Editing a nanobody against a Sphingomonas DUF4154 protein

The starting design is a 122-residue nanobody that sits against a helix and the neighbouring strands and loops of a DUF4154 domain-containing protein from Sphingomonas. All structures and binding effects described here are computed, with no experimental measurements behind them.

Target sequence: MPAAIVFEPNNTSSLAEASAIERAVGSGISIGNATIRTRRVPVTALDSLKGYRVAFVTTGTRADYDQIAAVATRHGVVTITSDRSCVLTARCVVGIENGTRVQITVSRSAARAVKARFGSAFLMLVKEI

Starting nanobody: QVQLQESGGGLVQAGGSLRLSCAASGTTISNNKMGWYRQAPGKEREFVATIHTDDDTKYADSVKGRFTISRDNAKNTVYLQMNSLKPEDTAVYYCAVRVEPSGSSRFYAIYWGQGTQVTVSS

Folding the sequences together gives this model.
């Protein structure tokens, strides 16, 4: 299953974050019966998100969060971010904070907007806001 | 070792009430997120209610206003008060706890009880 990495081509930190996500996923990670592989999608080509169910949103695209959220909502794409503010403002669905413990936050309203369905075990792991 | 024991299920007529209890051992519920889930025959297990460590509660839309999750930290027990029960509430109800990471793990763990049957007749 392909996952998008949404990035800003003119932002070096966004490019570095995209590379870090690619390294973390590697040749693919298995989730259930699916293998997740990543592809980069620049903010200038957000219409290609229609081919994805999941998109990682780099923090370097903060200026474009409203547009990214609009496109993701239109195509039912679950957005994943390391930027808690994106989740708190309901512009991203899932936030992952990687500290001494992995904390996962879900915007209930953003999840509803993209019609996301989460398993009961996942919902137990997360903080819904 | 973490163990959860549900009780309080049974047969009740539509419009009635039940209170489910979940006694925990091997962990302290005040430090952990607790939840109730349910599974009807042939369906996936679905979310009912959760209570977080700061007492923030969340409910499934289908039970909001009828069900209340609460806890008694002194008894290490979480409750689900179910009012205005409907036949659609018939299911096995499961208690769950999300336990803080331990050792070198940075991931939370989830433990489930064995479940208690709730049957609502019309």
């Amino acid at each position: 299953m392909p996952a998008a990495i949404v990035f800003e081509p003119n932002n070096t930190s966004s490019l570095a974050e995209a590379s870090a996500i690619e390294r973390a996923v590697g040749s693919g990670i298995s989730i259930g019966n699916a293998t997740i592989r990543t592809r980069r999608v620049p903010v200038t080509a957000l219409d290609s998100l229609k081919g994805y169910r999941v998109a990682f949103v780099t923090t370097g695209t903060r200026a474009d969060y409203d547009q990214i959220a609009a496109v993701a909502t239109r195509h039912g794409v679950v957005t994943i971010t390391s930027d808690r503010s994106c989740v708190l403002t309901a512009r991203c669905v899932v936030g992952i904070e990687n500290g001494t413990r992995v904390q996962i936050t879900v915007s209930r309203s953003a999840a509803r907007a993209v019609k996301a369905r989460f398993g009961s075990a996942f919902l137990m792991l997360v903080k819904e806001i | 070792q973490v163990q959860l024991q549900e009780s309080g299920g049974g047969l009740v007529q539509a419009g009635g009430s039940l209170r489910l209890s979940c006694a925990a051992s091997g962990t302290t519920i005040s430090n952990n997120k607790m939840g109730w889930y349910r599974q009807a025959p042939g369906k996936e297990r679905e979310f009912v209610a959760t209570i977080h460590t700061d007492d923030d509660t969340k409910y499934a839309d289908s039970v909001k206003g009828r069900f209340t999750i609460s806890r008694d930290n002194a008894k290490n027990t979480v409750y689900l008060q179910m009012n205005s029960l409907k036949p659609e509430d018939t299911a096995v109800y499961y208690c769950a706890v999300r336990v803080e990471p331990s050792g070198s793990s940075r991931f939370y763990a989830i433990y489930w009880g064995q479940g208690t049957q709730v049957t609502v007749s019309s």

Numbering is sequential along each chain, not an antibody scheme. The nanobody's Lys33 (CDR1), Tyr37 (framework), and Ala96, Arg98 and Ile110 (CDR3) gather around Met124 in the target helix. CDR3 also reaches the target stretch from Asn98 to Val102, while CDR2 faces target Arg108, Lys127 and Glu128. Each trial edits the parent sequence, meaning the best design so far, and is compared with it. Edits always refer to the nanobody.

Trial 1 combines K33V, R98D, R106Y and F107M, and scores below the parent sequence. In the parent, Lys33 and Arg98 hydrogen-bond to the target backbone around Met124, while Arg106 and Phe107 lie against target Val102. The variant has no reliable placement, so the loss cannot be traced to one edit.

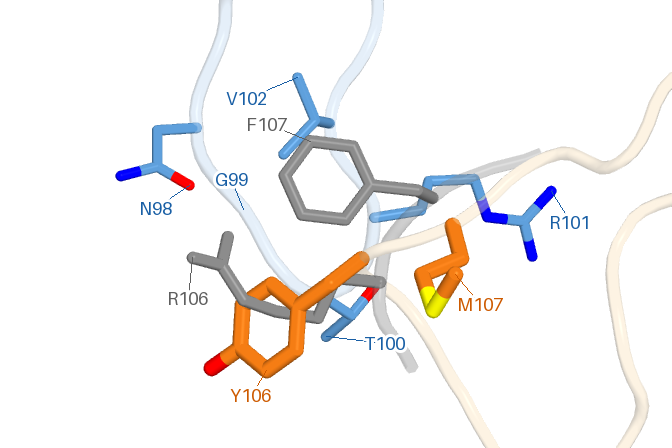
R106Y and F107M overlaid on the parent's pose near target Asn98 to Val102, with old side chains gray, new ones orange and target residues blue. Dashes in these pictures mark polar contacts in a single prediction; only those that persist from model to model count as bonds in the text.

Trial 2 makes G35N, R98T, E100Y and F107I, and the modelled interface deteriorates. Nanobody Gly35, which grazes target Met124, gains a side chain, and Glu100 loses the charge that pairs with target Arg101. Either could matter, as could the other edits, but the binding position is uncertain.

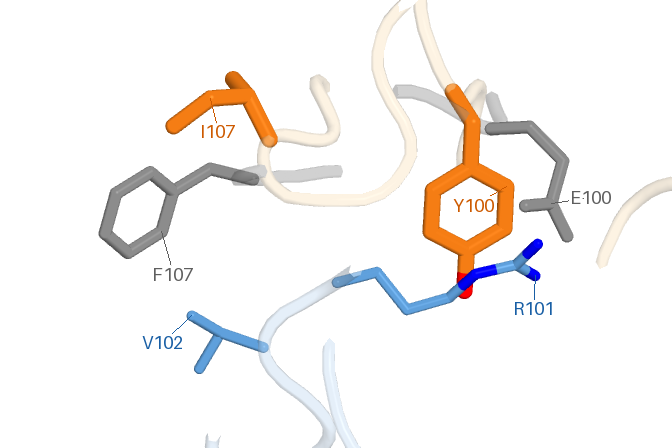
F107I and E100Y overlaid on the parent's pose beside target Arg101 and Val102.

With M34A, E100G and Y108A, trial 3 is predicted to bind worse. Nanobody Met34 hardly reaches the target, but Glu100 and Tyr108 both meet target Arg101. Trimming them plausibly removes support there, although no dependable pose emerges to show it.

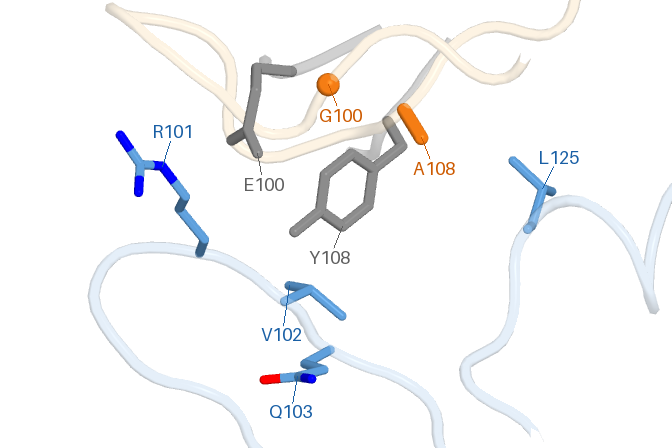
Y108A and E100G with target Arg101, Val102, Gln103 and Leu125.

Trial 4 makes E100P alone, and the modelled interface improves. The salt bridge from CDR3 to target Arg101 gives way to proline packing against that residue, so the charge pair is dispensable. Proline restricts backbone motion and may help hold the loop in a suitable shape. E100P joins the parent sequence.

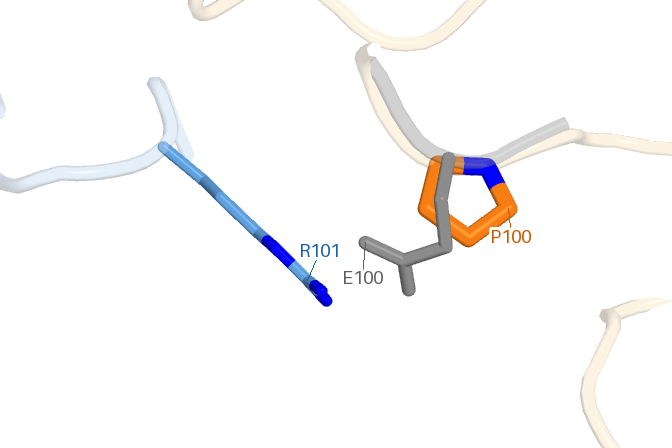
E100P next to target Arg101.

Trial 5, P101A, scores below the parent sequence. Nanobody Pro101 rests on target Arg101, and with alanine the complex cannot be placed confidently. The ring probably supplies both contact surface and loop stiffness.

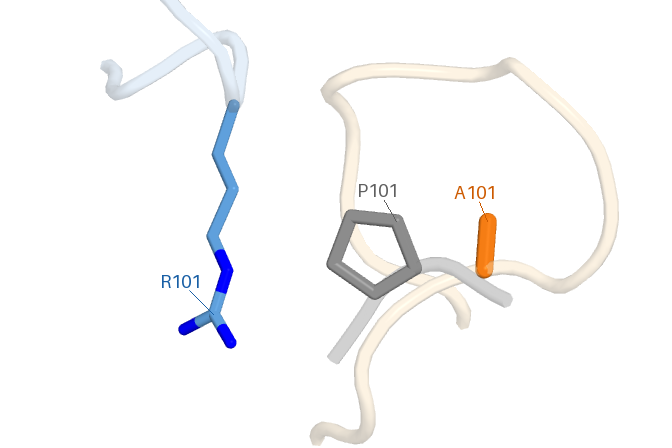
P101A overlaid on the parent's pose beside target Arg101.

Trial 6 introduces K33E and is predicted to bind far worse. The parent's Lys33 packs on target Met124 and hydrogen-bonds to the backbone of Leu123 and Val126. Backbone carbonyls near a helix end welcome a positive donor, which glutamate cannot provide. That is a likely explanation, though the variant's pose is unresolved.

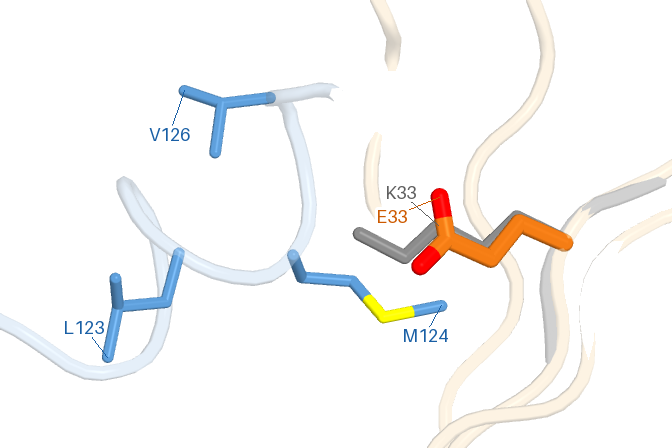
K33E overlaid on the parent's pose near target Leu123, Met124 and Val126.

In trial 7, R98V, the modelled interface deteriorates sharply. Nanobody Arg98 lies along target Met124 and Leu125 and hydrogen-bonds to the Leu125 backbone. Valine gives no trustworthy pose, which suggests that this site needs arginine's reach and polar tip as well as hydrophobic contact.

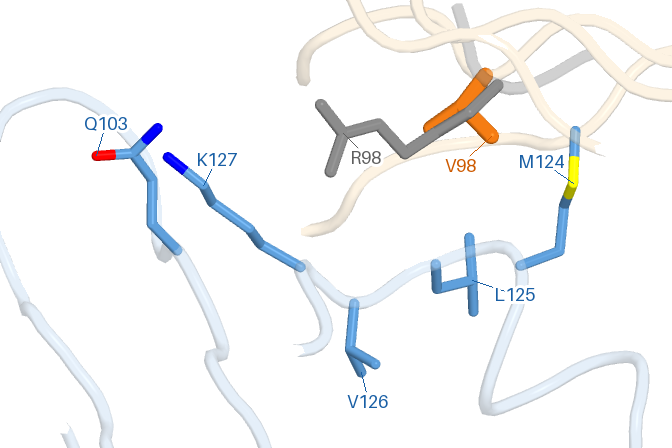
R98V with target Gln103 and Met124 to Lys127.

Trial 8 brings together I29V, S105T, A109T and I110V, and is predicted to bind better. Nanobody positions 29 and 105 stay clear of the target, and Thr109 only brushes target Leu125. The smaller Val110 leaves target Ala121 but keeps Met124 and Leu125. Elsewhere, nanobody His52 gains packing on target Lys127, and Trp112 on Ser120. The helix may seat more comfortably, but no edit can be singled out. All four are carried forward.

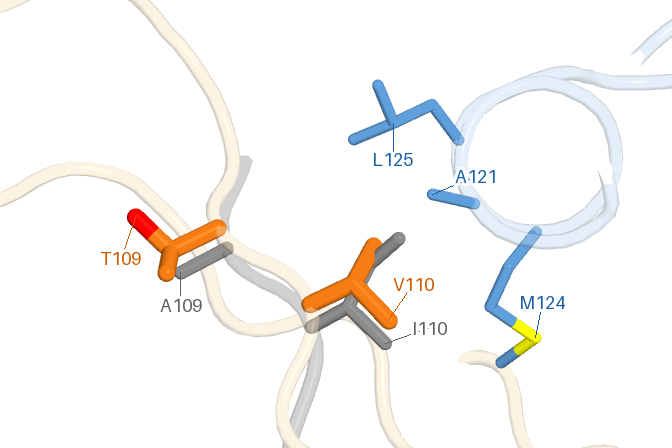
I110V and A109T near target Ala121, Met124 and Leu125.

Trial 9, with D54E, R98S and Y108R, scores below the parent sequence. Although still acidic, nanobody Glu54 loses the salt bridge to target Lys127. Ser98 bonds to the target backbone at Met124 instead of Leu125, while nanobody Lys33 and Tyr37 lose their bonds to Met124. The new arginine gives up tyrosine's contacts with target Arg101 and Gln103. Together, these losses probably outweigh the new bond.

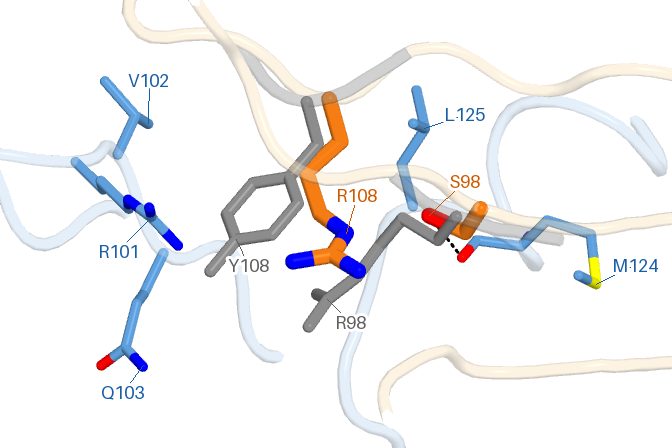
R98S and Y108R with target Arg101 to Gln103, Met124 and Leu125.

Trial 10 applies G35I, H52R and R98S, and is predicted to bind much worse. Isoleucine adds bulk near target Met124, arginine replaces a histidine that rests on positively charged target Lys127, and nanobody Arg98 is shortened. Crowding, repulsion and lost contact are all possible, with no firm pose to distinguish them.

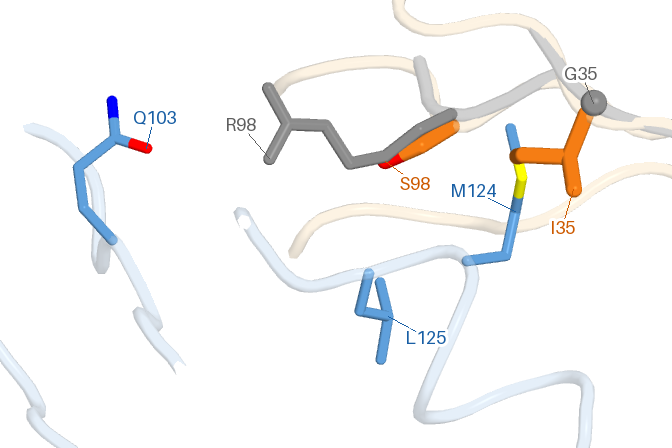
R98S and G35I overlaid on the parent's pose near target Gln103, Met124 and Leu125.

Trial 11 makes K33R, R106Y, Y108S and T109G, and scores far below the parent sequence. Nanobody position 33 stays positive but changes shape. Tyrosine replaces Arg106, which hydrogen-bonds to target Asn98 and the Gly99 backbone, and serine removes the ring lying on target Arg101. The placement is unreliable, and the individual effects remain unknown.

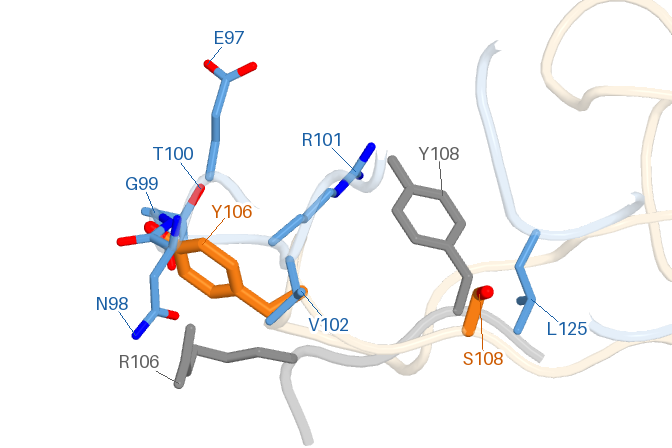
R106Y and Y108S overlaid on the parent's pose near target Glu97 to Val102 and Leu125.

For trial 12, the edits are K33H, D56E and Y59K, and the modelled interface deteriorates greatly. Nanobody Tyr59 has little target contact to lose, but Asp56 pairs with target Lys127. Histidine, shorter than lysine and mostly neutral, may fail to reproduce the backbone bonds of nanobody Lys33. No convincing pose is available to check this.

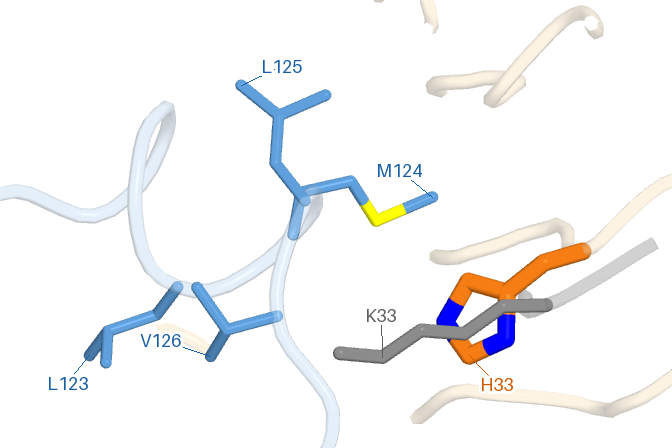
K33H beside target Leu123 to Val126.

Trial 13 combines A96V, P100G, P101D and R106E, and is predicted to bind far worse. The nanobody residue against target Met124 grows, both prolines on target Arg101 disappear, and position 106 reverses charge. CDR3 may become too flexible and lose its hydrogen bonds, though its position is undetermined.

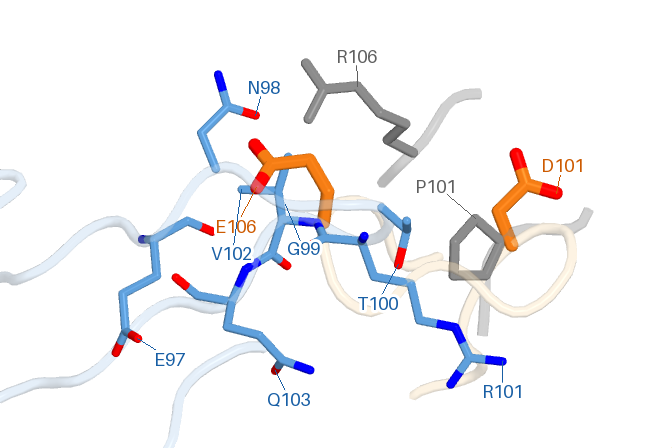
R106E and P101D overlaid on the parent's pose near target Glu97 to Gln103.

Trial 14, comprising K58R, P100L, S102P and V110I, scores well below the parent sequence. Nanobody Arg58 bonds to the backbone of target Glu128 but presses against the like-charged target Arg108. Nanobody Leu100 still touches target Arg101, although Pro101 no longer does, and Pro102 makes no lasting contact. Ile110 regains target Ala121, while framework Arg45 and Trp112 leave target Ser120. Repulsion and altered seating may both contribute.

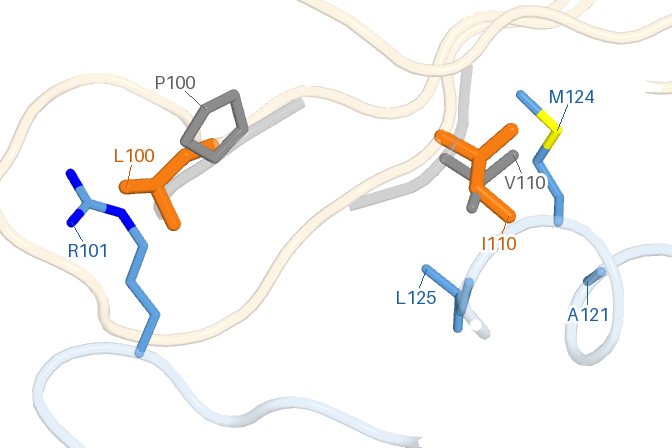
V110I and P100L with target Arg101, Ala121, Met124 and Leu125.

Trial 15 makes N31T, H52Q and K58D, and the modelled interface improves. Where nanobody Lys58 made only glancing contact, Asp58 forms a salt bridge with target Arg108, as Asp56 now does too. Nanobody Gln52 trades histidine's packing on target Lys127 for packing and a backbone hydrogen bond at Glu128, and Lys33 gains a salt bridge to that glutamate. Nanobody Thr31 stays off the target. Better charge matching probably helps, despite Asp58 lying near target Glu128, but the edits are not tested separately. All three enter the parent sequence.

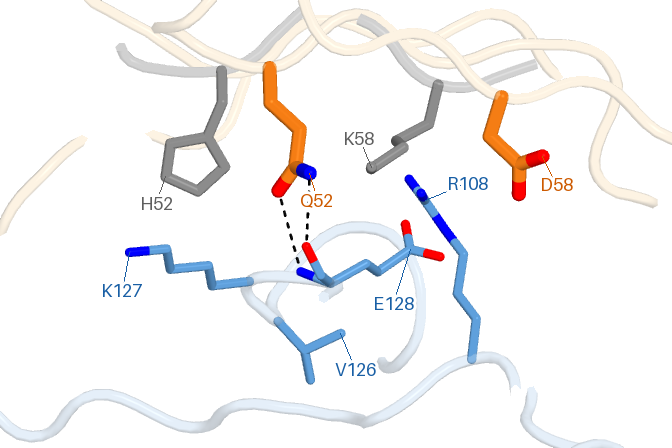
K58D and H52Q with target Arg108 and Val126 to Glu128.

Trial 16, S104N, scores about level with the parent sequence. Neither small polar residue makes persistent target contact from this CDR3 position, consistent with the neutral result. Serine stays.

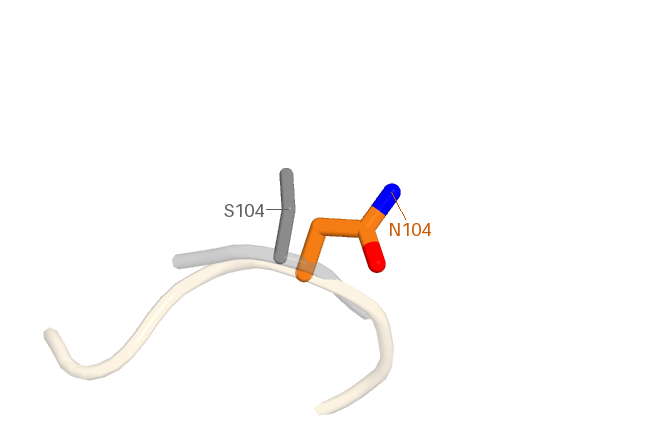
S104N, with no target residue close enough to be drawn.

With D58N, R98K, Y108N and V110I, trial 17 is predicted to bind far worse. Nanobody Asn58 hydrogen-bonds to target Glu128 but gives up the salt bridge to Arg108. Lys98 packs on the helix without arginine's bonds to target Gln103 and Leu125. Nanobody Asn108 leaves target Arg101 for the Leu125 backbone, and Ile110 again reaches Ala121. Nanobody Lys33 and Tyr37 also lose their bonds to target Met124, so the new contacts apparently fail to replace the old network.

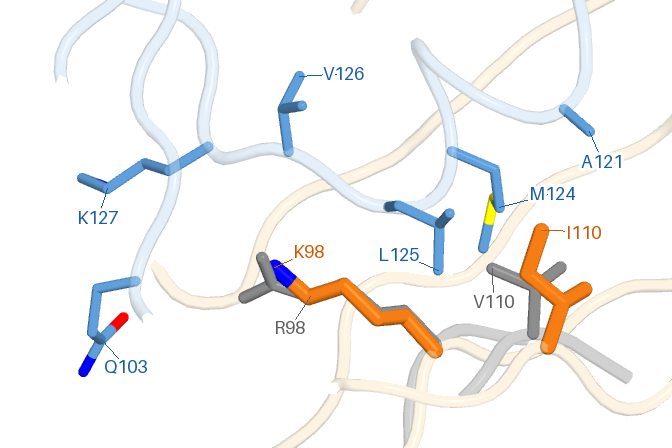
R98K and V110I with target Gln103, Ala121 and Met124 to Lys127.

Trial 18 makes G35S, T50K, R98N and Y108D, and the modelled interface deteriorates severely. Nanobody Lys50 adds positive charge near target Arg108, and Ser35 adds bulk near Met124. The CDR3 edits remove side chains that lie on target Leu125 and Arg101. With no credible pose, the cause stays open.

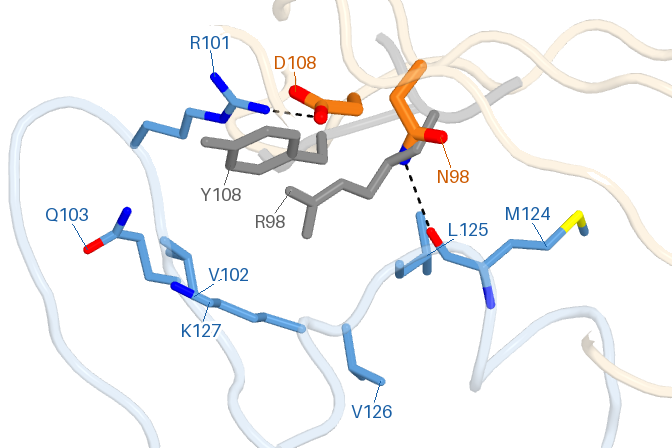
R98N and Y108D with target Arg101 to Gln103 and Met124 to Lys127.

The best design overall comes from trial 15 and carries I29V, N31T, H52Q, K58D, E100P, S105T, A109T and I110V. It is predicted to bind far better than the start, with moderate confidence in the modelled interface.

Final nanobody: QVQLQESGGGLVQAGGSLRLSCAASGTTVSTNKMGWYRQAPGKEREFVATIQTDDDTDYADSVKGRFTISRDNAKNTVYLQMNSLKPEDTAVYYCAVRVPPSGSTRFYTVYWGQGTQVTVSS

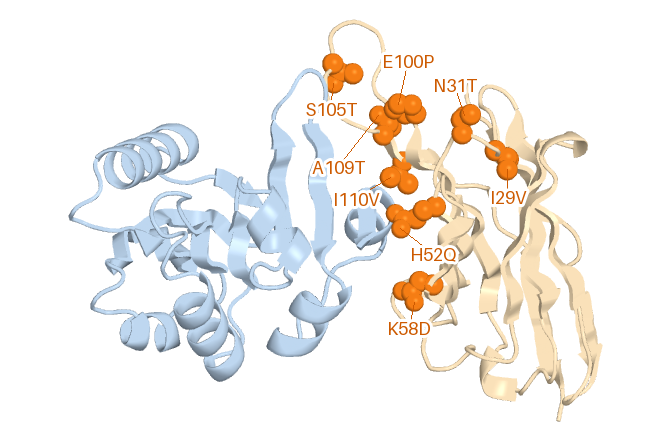
The final complex, with the target pale blue, the nanobody pale orange and side chains that differ from the start as orange spheres.

The predictions favor a binder that surrounds target Met124 and Leu125 with nonpolar surface while hydrogen-bonding to the nearby backbone. Nanobody Lys33 and Arg98 have the strongest support, since a single edit at either is very costly and no tested replacement appears in an improved design. Tyr37, the compact Ala96 and Val110, and Trp112 complete the contacts with the helix.

At target Arg101, the predictions favor prolines at nanobody positions 100 and 101. Keeping nanobody Arg106, Phe107 and Tyr108 along the same stretch also looks sensible, though they are only ever changed in groups. With the same caveat, CDR2 appears to suit aspartates at 56 and 58 facing target Arg108, and glutamine at 52 facing Glu128. The changes to avoid are replacing nanobody Lys33 or Arg98, removing the CDR3 prolines and, more tentatively, enlarging Gly35 or placing positive charge near target Arg108.